# An antibody Fv against a bacterial carbonic anhydrase

## The starting design and how it sits

The target is a carbonic anhydrase from Acinetobacter, possibly one domain of it. Enzymes of this family interconvert carbon dioxide and bicarbonate.

Target sequence: MHYTADQTLAILIEGNRKFSSGTIAVQSFQDAQQIMQADQKPIAVILSCADSRVLPEQIFSQGIGDIFVIRVAGNIAKPSQIGSIEYAVKQYDIPLVVVLGHSDCGAIASTINACRDPNKVLPENLQQIVDDIKPTVIEVYENNKTAALDEISTLAIKENAVNIVSELCEDSSFLKQRVDSGDLKIVAAKFNMESAVVEFFD

The binder is an antibody Fv, a heavy and a light variable domain, written H: and L: below. Residues are numbered sequentially along each chain shown, not by an antibody scheme.

Starting design: VH: QVQLQQPGAELVKPGASVKLSCKASGYTSRFVIIHWVKQRPGRGLEWIGRIWLDFDITAYNEKFKSKATLQVDKPSSTAYMQLSSLTSEDSAVYYCARENVLGMEPFEYWGQGTTLTVSS VL: QAVVTQESALTTSPGETVTLTCRSSTGVVRAGNYANWVQEKPDHLFTGLIGGMFRRFPGVPARFSGSLIGDKAALTITGGQTEDEAIYFCALLHKDEYVFGGGTKLTVL

A model of the two together, with the target as the first chain:
């Protein structure tokens, strides 16, 4: 069955409501055994943070094989993440990609700290993640000059996810073509760690 | 402007079924949920269930799973709730209420309610 | 199923602050219970006030705010007005089902 992007998004929203209100769907190995022996049929790609508290299958009440998940600190999209998204979209004709940020994101916090203390030294490859996020953090500061640090963090988490959606289309002609034809939708979202609610951005 | 239109009253016999309507207008998003709520005098509000206007996705209060069936007519943007095997306990005012899902605004707008009387 | 409990009645005066509470039989109300506040005025006129625990709906006066206080959801009316006399219902999402409280009749004298 082929879902449209909007149908898939509705499925994820409903799944998150089950999760946020106290329902947890956990598959046993016995229940999942036939799925593990067959080809997977994911309905969506989730590019999320690697934070150990962010588990997209649980967050969206999806079972084994239902979603294709790519995890990286700060939910950023470098060539490896982009290629993984391209693979999944091409292989399974997936209509929806979700870039999922989250509250209390360590990569966003590290980037904010790097902007406030330019003398701080980071490991080389972590510095590259920070450098990818830094333009977004700078823009948030410039547009919100009187905002408290908490507000800056909240805005930066959202704007990072939104900017990554744009970068996916800019950096992949394959994804852009599918978005332009209406066969694919790429959306930004944020998982709130306190409420367990996922907010999708338009 | 969002509007939810419901018929004002329905009179039915015990044992029959009835199909209550809720016509939605004035919205631009596909991410609209219609909730159904029962109000009996002195008994407050009971949530019956919800249905997406554009998708085949429902959720029900367990108490109402055998009583209520939610449906939509997508071209007319009309939600329906069928109540079966009617008894006097089903006499109530039934409201529909709209949720703007992406705005996270459940129960934002309400219909005027349909007064259902089950007369023995 | 969860039972949601509200004060049956409260009285306030114009200009005063009043807080209505919404408690769950299952224990602590969390932000993930997605608290909603709805106002009922005469002739069954229902209007949404607060959704998602804290979010004031468009057009709702700023004197209305949603919060968590202790183990309960709360609706605070800061500087109440005579037109705020109404019945206020809360709803909590519990295991994918909404449960309404019994409603609080607010009288403004």
């Amino acid at each position: 069955m082929h879902y449209t992007a909007d149908q898939t998004l509705a499925i994820l929203i409903e799944g998150n409501r089950k999760f946020s209100s106290g329902t947890i769907a956990v598959q046993s190995f016995q229940d999942a055994q036939q799925i593990m022996q067959a080809d997977q049929k994911p309905i969506a790609v989730i590019l999320s943070c690697a934070d150990s508290r962010v588990l997209p299958e649980q967050i969206f009440s999806q079972g084994i094989g239902d979603i294709f998940v790519i995890r990286v600190a700060g939910n950023i999209a470098k060539p490896s993440q982009i290629g993984s998204i391209e693979y999944a979209v091409k292989q399974y004709d997936i209509p929806l990609v979700v870039v999922l940020g989250h509250s209390d994101c360590g990569a966003i916090a590290s980037t904010i700290n790097a902007c406030r203390d330019p003398n701080k030294v980071l490991p080389e490859n972590l510095q590259q993640i920070v450098d990818d996020i830094k333009p977004t953090v700078i823009e948030v500061y410039e547009n919100n000059k009187t905002a408290a640090l908490d507000e800056i963090s909240t805005l930066a988490i959202k704007e990072n996810a939104v900017n990554i959606v744009s970068e996916l289309c800019e950096d992949s002609s394959f994804l852009k073509q599918r978005v332009d034809s209406g066969d694919l939708k790429i959306v930004a979202a944020k998982f709130n760690m306190e409420s367990a609610v996922v907010e999708f951005f338009d | 402007q969002v509007q939810l239109q419901q018929p004002g009253a329905e009179l039915v016999k015990p044992g029959a079924s009835v199909k209550l309507s809720c016509k939605a207008s004035g919205y631009t998003s596909r991410f609209v949920i219609i909730h159904w709520v029962k109000q009996r005098p002195g008994r407050g509000l009971e949530w019956i269930g919800r249905i997406w206007l554009d998708f085949d996705i429902t959720a029900y209060n367990e108490k109402f799973k055998s009583k209520a069936t939610l449906q939509v007519d997508k071209p007319s943007s009309t939600a329906y709730m069928q109540l079966s095997s009617l008894t006097s306990e089903d006499s109530a005012v039934y409201y529909c209420a709209r949720e703007n899902v992406l705005g996270m605004e459940p129960f934002e707008y309400w219909g005027q309610g349909t007064t259902l009387t089950v007369s023995s | 199923q969860a039972v949601v409990t509200q004060e049956s009645a409260l009285t306030t005066s114009p200009g005063e602050t009043v807080t209505l509470t919404c408690r769950s039989s299952t224990g602590v109300v969390r932000a993930g219970n997605y608290a909603n506040w709805v106002q009922e005025k005469p002739d069954h006129l229902f209007t949404g006030l607060i959704g998602g625990m804290f979010r004031r709906f468009p057009g709702v006066p700023a004197r209305f705010s949603g919060s968590l206080i202790g183990d309960k959801a709360a609706l605070t009316i800061t500087g109440g007005q005579t037109e705020d006399e109404a019945i206020y219902f809360c709803a909590l999402l519990h295991k994918d089902e909404y449960v309404f409280g019994g409603g609080t009749k607010l009288t403004v004298l």

The structures and binding outcomes described here were all computed, not measured, and any of them could be wrong.

In the starting model, the Fv sat mainly on target helices running from D6 to S21, and also reached a strand containing V197 and E199 and the loop beside it. The heavy chain covered most of the helical surface. H:R30 formed a salt bridge with target D6, and H:F31, H:F55 and H:I57 supplied greasy contacts around D6, L9 and A10. H:W52 packed near A10 and I13 and hydrogen-bonded to E14. H:R50 paired with E14 but also lay close to R17, a like charge. In CDR-H3, H:E99 formed a salt bridge with R17, H:V101 packed against I13, and H:M104 reached V197.

The light chain covered the far end. L:L93 lay against target S21, while the backbones of L:K95 and L:D96 hydrogen-bonded to that same residue. The side chain of L:D96 was close to E14, another pairing of like charges.

## CDR-H2 against the first helices

Trial 1 joined H:F55Y, in CDR-H2, with L:A31L, in CDR-L1. The pair was predicted to bind more weakly than the starting design, which stayed the running best. H:F55 had packed on target D6, Q7 and A10; the tyrosine kept D6 and Q7 but lost A10. L:L31 gained packing on S195, where alanine had made only slight contact. The added hydroxyl may suit the small, nonpolar A10 poorly, but the two mutations were not separated.

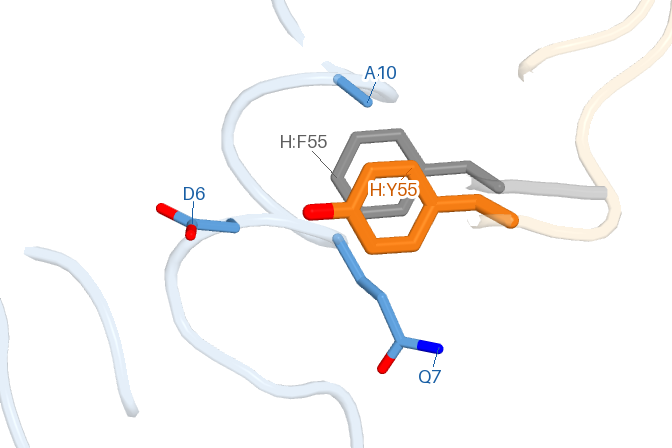
Close-up of H:F55Y near target D6, Q7 and A10, with the old side chain in gray, the new one in orange and the target's residues in blue. Dashes in these pictures mark polar contacts in a single prediction; only those that persist from model to model count as bonds in the text.

Trial 2 paired H:R50Y, in CDR-H2, with H:P106E, in CDR-H3. It was predicted to bind more tightly than the starting design, and both mutations were carried forward. H:R50 had held target E14 through a salt bridge while sitting near R17. H:Y50 replaced that with a hydrogen bond to E14 and packing against it. Removing a positive charge from beside R17 probably helped. Position 106 had no steady target contact before or after, so the contacts give its mutation no clear role, though they cannot rule one out.

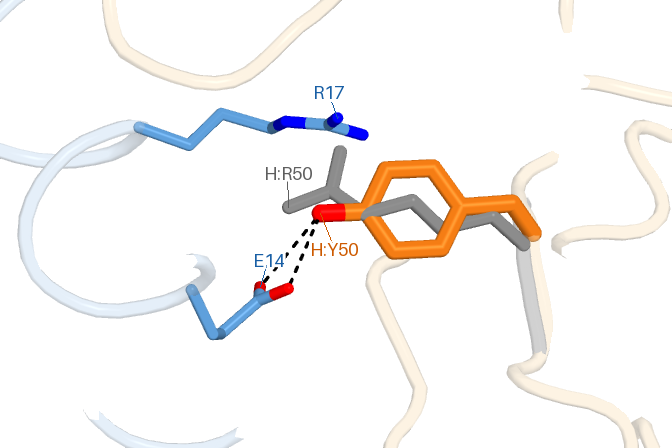
Close-up of H:R50Y near target E14 and R17.

Trial 3 combined H:Y50R, which restored the original arginine, with H:M104R, in CDR-H3. It was predicted to bind far more weakly, and the running best was unchanged. Before the change, H:Y50 hydrogen-bonded to target E14 and H:M104 packed on V197 and E199. The variant's model was too uncertain to show what replaced those contacts. Arginine at 50 would bring a positive charge back toward R17, a possible cost, but nothing here separates the two mutations.

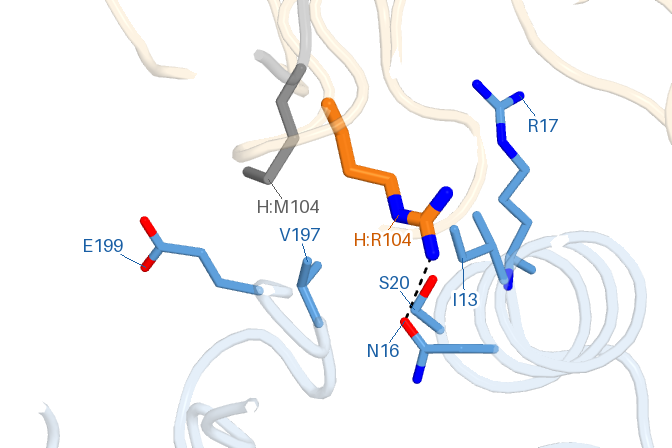
Close-up of H:M104R near target I13, N16, R17, S20, V197 and E199.

## CDR-L1 beside S20 and V197, and CDR-H2 again

Trial 4 made one mutation, L:Y34Q, in CDR-L1. It was predicted to bind more tightly than the running best and was carried forward. L:Y34 had packed on target V197; L:Q34 kept that contact and added a hydrogen bond to S20. Nearby, L:A31 gained packing on S195. The likely benefit is that glutamine's polar amide suits the serine while the rest of its side chain still lies against the valine.

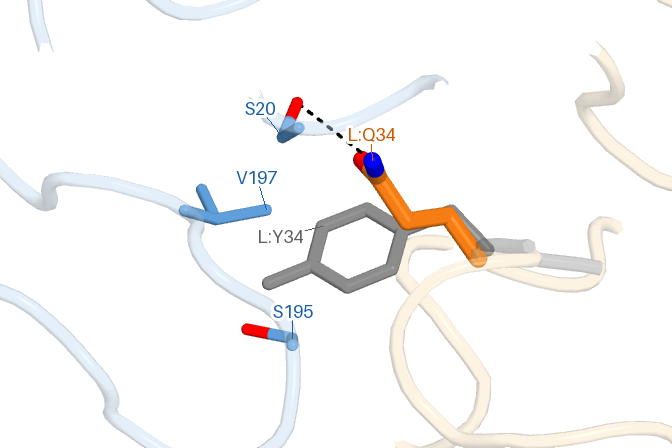
Close-up of L:Y34Q near target S20, S195 and V197.

Trial 5 returned to H:Y50R+H:M104R, now with L:Q34 in place. The pair was predicted to bind more weakly than the running best, and neither mutation was kept. This time the model was clear enough to read: H:R50 regained its salt bridge with target E14 but again sat near R17, and H:R104 made only slight contact with V197 where H:M104 had packed on E199. Repulsion between H:R50 and R17 is a plausible cost, though the second mutation leaves the cause open.

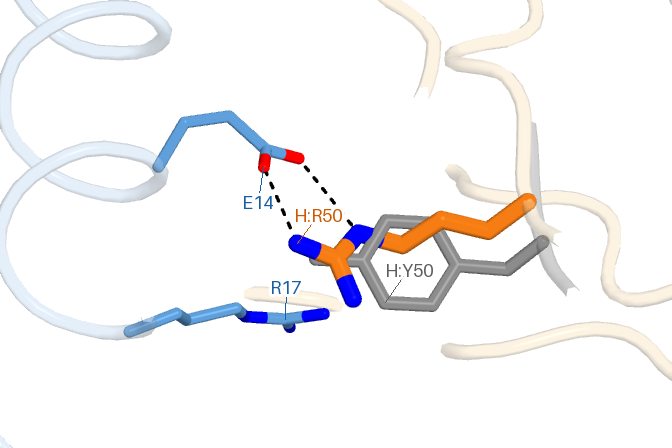
Close-up of H:Y50R near target E14 and R17.

Trial 6 tested H:W52Y, in CDR-H2. It was predicted to bind about as tightly as the running best, so tryptophan stayed. H:W52 had packed on target A10 and I13 and hydrogen-bonded to E14. The smaller tyrosine only grazed all three. That loss would suggest weaker binding, and the contacts do not explain why the prediction held level.

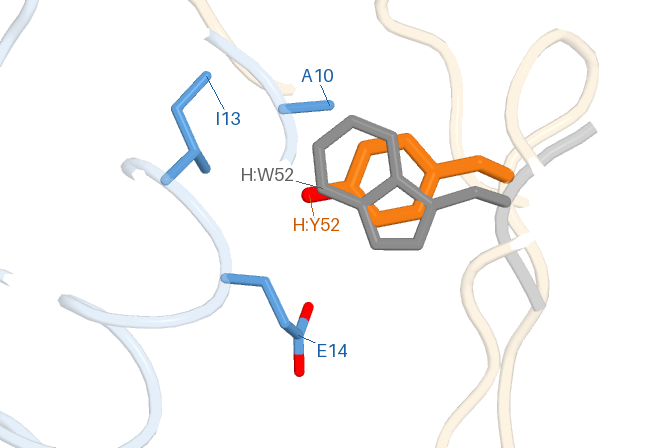
Close-up of H:W52Y near target A10, I13 and E14.

## CDR-H3 and CDR-L3 around R17 and S21

Trial 7 combined H:F55L, in CDR-H2, with H:E99D, in CDR-H3. The pair was predicted to bind far more weakly and was set aside. In the running best, H:F55 packed on target D6, Q7 and A10, and H:E99 formed a salt bridge with R17. The variant had no reliable modelled placement, so its new contacts cannot be read. Leucine lacks the aromatic ring and aspartate is shorter than glutamate; either difference could matter, and the trial does not say which did.

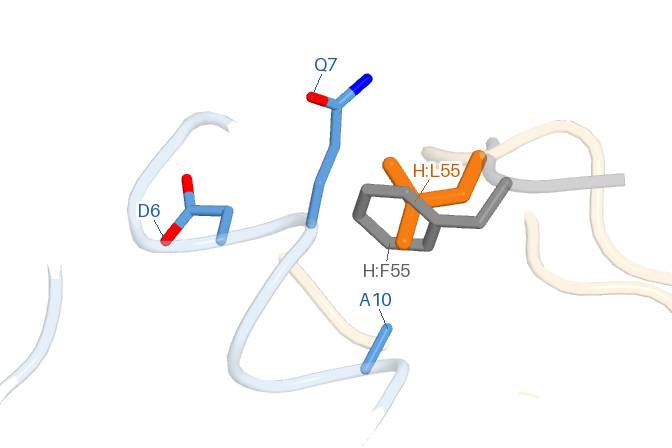
Close-up of H:F55L near target D6, Q7 and A10.

Trial 8 joined L:L93F and L:Y98D, both in CDR-L3. Predicted binding was essentially level with the running best, which did not change. L:F93 packed on target S21 just as L:L93 had, perhaps because both side chains are large and nonpolar. L:Y98 had touched R17 only lightly, and L:D98 made no steady contact. Its negative charge therefore did not produce a modelled salt bridge with that arginine.

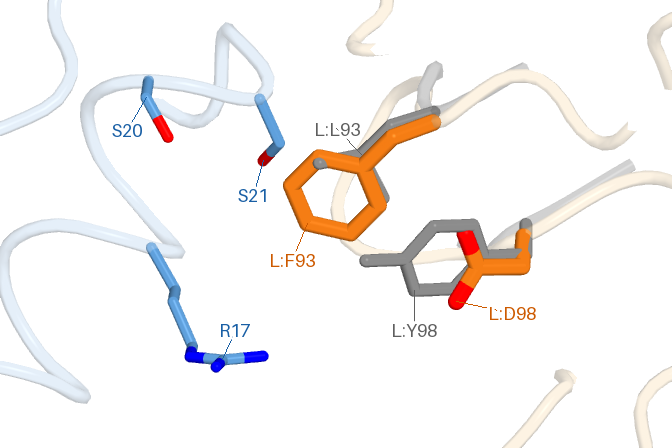
Close-up of L:L93F and L:Y98D near target R17, S20 and S21.

Trial 9 changed H:E99W alone, in CDR-H3. It was predicted to bind more weakly, and glutamate was retained. H:E99 had formed a salt bridge with target R17; H:W99 still packed on that arginine but could not pair with its charge. The lost attraction is the likeliest reason, since the packing that replaced it did not make up the difference.

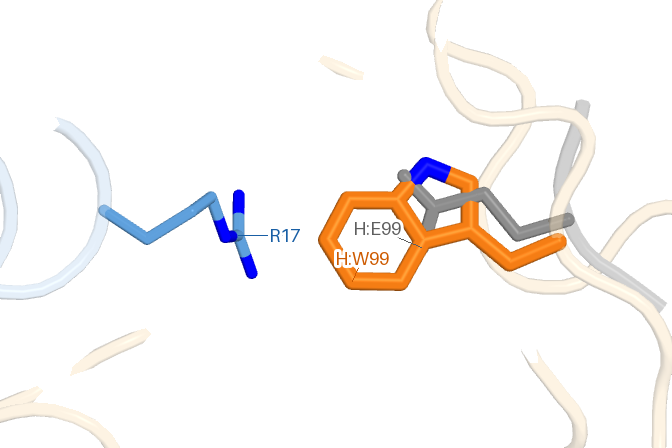
Close-up of H:E99W near target R17.

## The light-chain edge and the V197–E199 strand

Trial 10 introduced L:G32S, in CDR-L1. It was predicted to bind about as tightly as the running best and was not adopted. L:G32 had lightly touched target S20, E194 and S195, and L:S32 packed more firmly on S195. Across the interface, H:Y50 also gained a hydrogen bond to R17 and packing against it. The contacts do not explain why these additions brought no predicted gain.

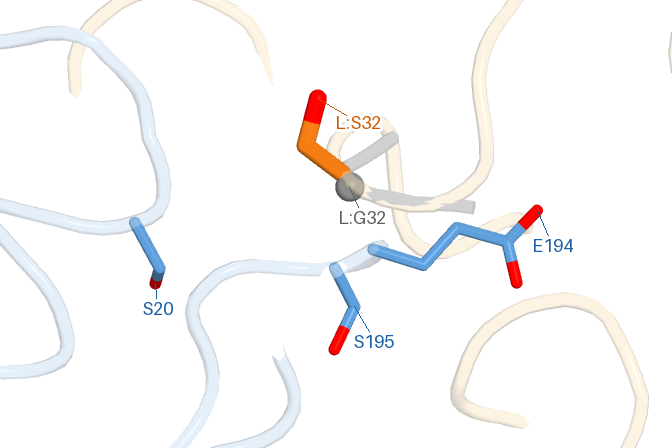
Close-up of L:G32S near target S20, E194 and S195.

Trial 11 tested H:M104R by itself. Its predicted binding matched the running best, and methionine stayed. H:M104 had packed on target E199; H:R104 kept that packing and added a salt bridge, as opposite charges allow. The new attraction brought no predicted advantage, possibly because it only made up for other costs of the change. This result also suggests that H:M104R alone does not account for the weaker prediction in trial 5.

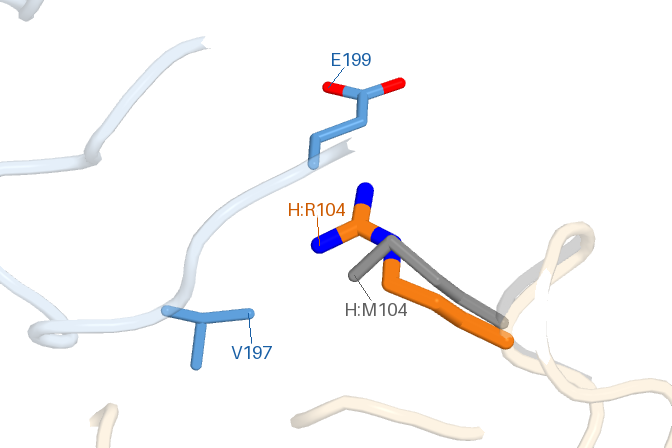
Close-up of H:M104R near target V197 and E199.

Trial 12 placed arginine at the light-chain position changed earlier, L:Q34R. It was predicted to bind about equally well, so glutamine remained. L:R34 kept the hydrogen bond to target S20 and the packing on V197. It also packed on R17, as did H:Y50 and L:L93, while L:A31 lost its packing on E194. Bringing a positive charge up to R17 may have offset the extra contact.

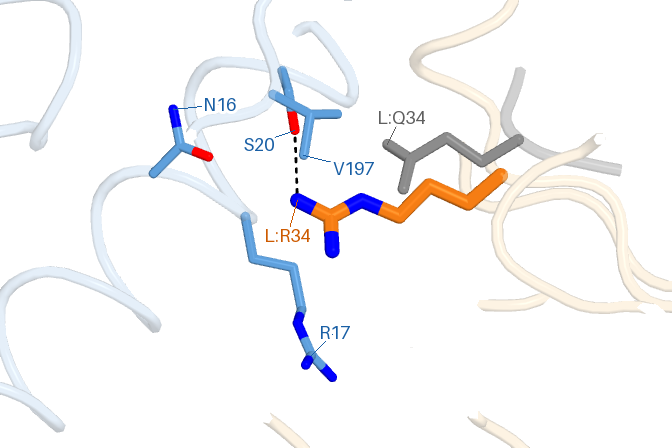
Close-up of L:Q34R near target N16, R17, S20 and V197.

## CDR-H1 and CDR-H2 across D6 to R17

Trial 13 changed H:F55T alone. It was predicted to bind more weakly, and phenylalanine was kept. H:F55 had packed on target D6, Q7 and A10, whereas H:T55 packed only on Q7. Threonine is smaller and has no aromatic ring, which probably accounts for the lost coverage.

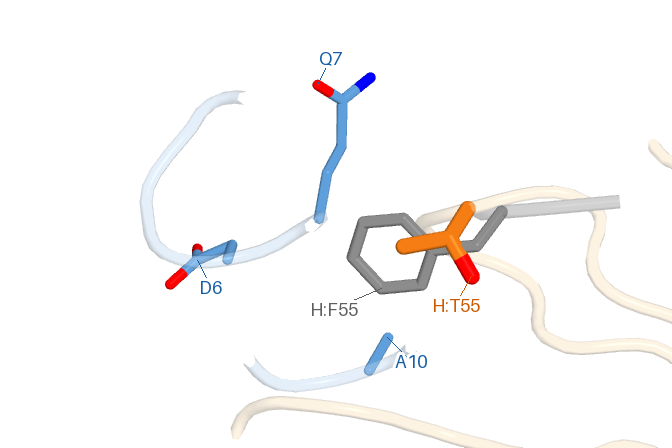
Close-up of H:F55T near target D6, Q7 and A10.

Trial 14 joined H:R30T, in CDR-H1, with H:Y50R. The combination was predicted to bind about as tightly as the running best, and neither mutation was carried forward. H:R30 had packed on target D6 and formed a salt bridge with it; H:T30 barely reached it. H:R50 formed a salt bridge with E14 but lay near R17, and L:A31 lost its packing on E194. The contacts do not explain the level result, and one mutation may have masked the effect of the other.

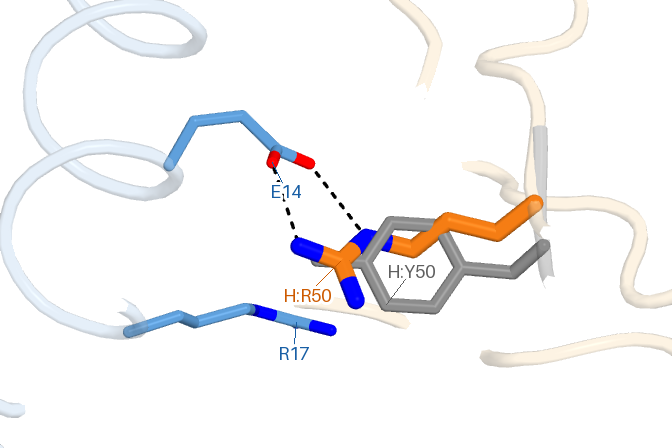
Close-up of H:Y50R near target E14 and R17.

Trial 15 combined H:I33A, in CDR-H1, with H:W52Y. It was predicted to bind far more weakly, leaving the running best in place. H:I33 had only lightly touched target R17, while H:W52 packed on A10 and I13 and hydrogen-bonded to E14. No dependable model of the variant emerged. Since H:W52Y alone had held level, suspicion falls on the loss of bulk at position 33, or on the two changes together.

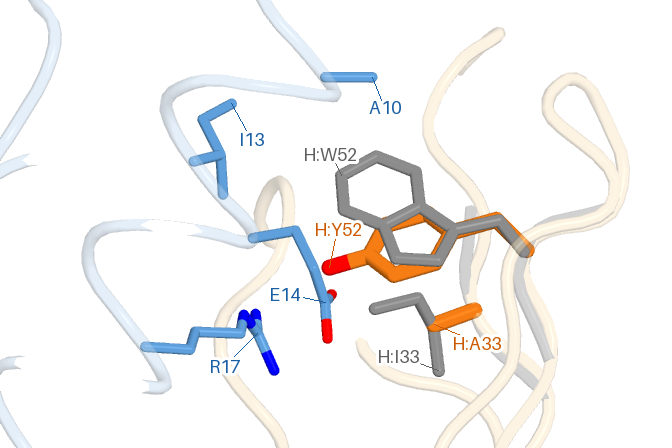
Close-up of H:W52Y and H:I33A near target A10, I13, E14 and R17, with the variant laid onto the earlier design's pose.

Trial 16 paired H:Y50D with L:Q34W. It was predicted to bind far more weakly and was dropped. H:Y50 had hydrogen-bonded to target E14 and packed on it, but H:D50 made no steady contact. L:W34 still packed on V197 but lost the hydrogen bond to S20, and L:A31 no longer packed on E194. Aspartate and E14 are both negative, so repulsion is a likely contributor, though the share due to each mutation is unknown.

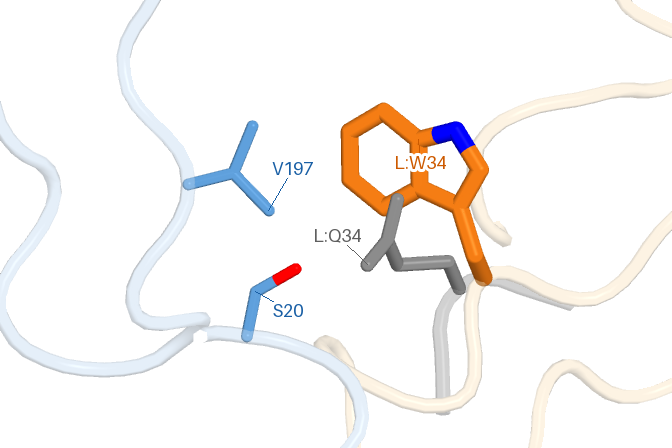
Close-up of L:Q34W near target S20 and V197.

Trial 17 changed H:T58I, at the edge of CDR-H2. It was predicted to bind about as tightly as the running best, and threonine stayed. Neither side chain had a steady target contact, which fits the lack of any clear change.

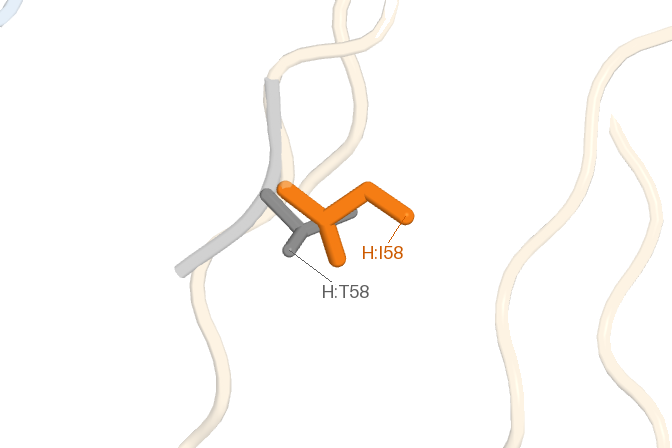
Close-up of H:T58I, where no target residue is close enough to be drawn.

## The overall best design

The best design overall was the one reached in trial 4: the starting Fv with H:R50Y+H:P106E+L:Y34Q. It was predicted to bind far more tightly than the start, with a confidently modelled interface.

Final design: VH: QVQLQQPGAELVKPGASVKLSCKASGYTSRFVIIHWVKQRPGRGLEWIGYIWLDFDITAYNEKFKSKATLQVDKPSSTAYMQLSSLTSEDSAVYYCARENVLGMEEFEYWGQGTTLTVSS VL: QAVVTQESALTTSPGETVTLTCRSSTGVVRAGNQANWVQEKPDHLFTGLIGGMFRRFPGVPARFSGSLIGDKAALTITGGQTEDEAIYFCALLHKDEYVFGGGTKLTVL

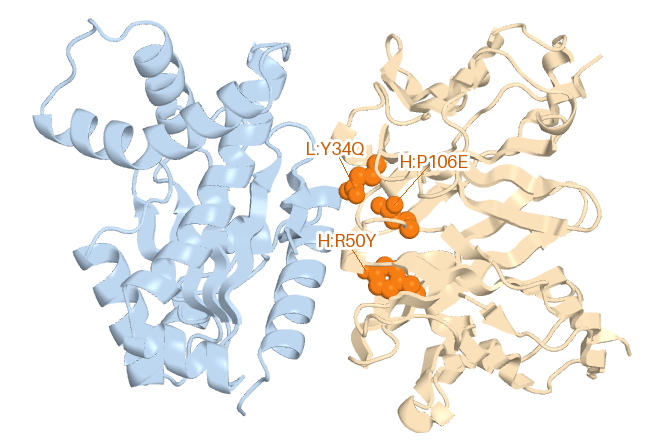
The whole final complex, with the target in pale blue, the binder in pale orange and the side chains that differ from the start as orange spheres.

## What this target wants from a binder

The predictions favor a large, flat aromatic at H:55 over target D6, Q7 and A10. Phenylalanine was best there. Threonine alone was predicted to be weaker, and tyrosine and leucine also fared worse, though each came with a second mutation.

At H:99, facing target R17, they favor a negative charge. Tryptophan alone was predicted to be weaker; aspartate was tried only beside H:F55L, so whether the shorter acid would serve is open.

Near target E14 and R17, H:50 seems to want a neutral side chain that can hydrogen-bond, such as tyrosine. Arginine meets E14 but crowds R17, and its results were mixed: weaker in two pairings, level in another. Aspartate is best avoided, with the caution that it was tested only alongside L:Q34W.

At L:34, a polar side chain that reaches target S20 while resting on V197 looks best. Glutamine was predicted to improve on tyrosine, and arginine held level. Tryptophan lost the S20 bond in a much weaker pair.

Other positions look more tolerant. H:52 accepted tyrosine and H:104 accepted arginine when each was changed alone, while H:58 and L:32 gave no reason to change. H:33 deserves care, since its one smaller replacement appeared in a much weaker pair. H:30 remains unresolved, because losing its salt bridge with target D6 was tested only alongside a change at H:50.

Overall, the predictions favor aromatic cover over the D6–A10 surface, a negative charge for R17, a neutral hydrogen-bonding partner for E14, and a polar contact at S20. They advise against placing positive charge near R17 or negative charge near E14 without a clear compensating contact.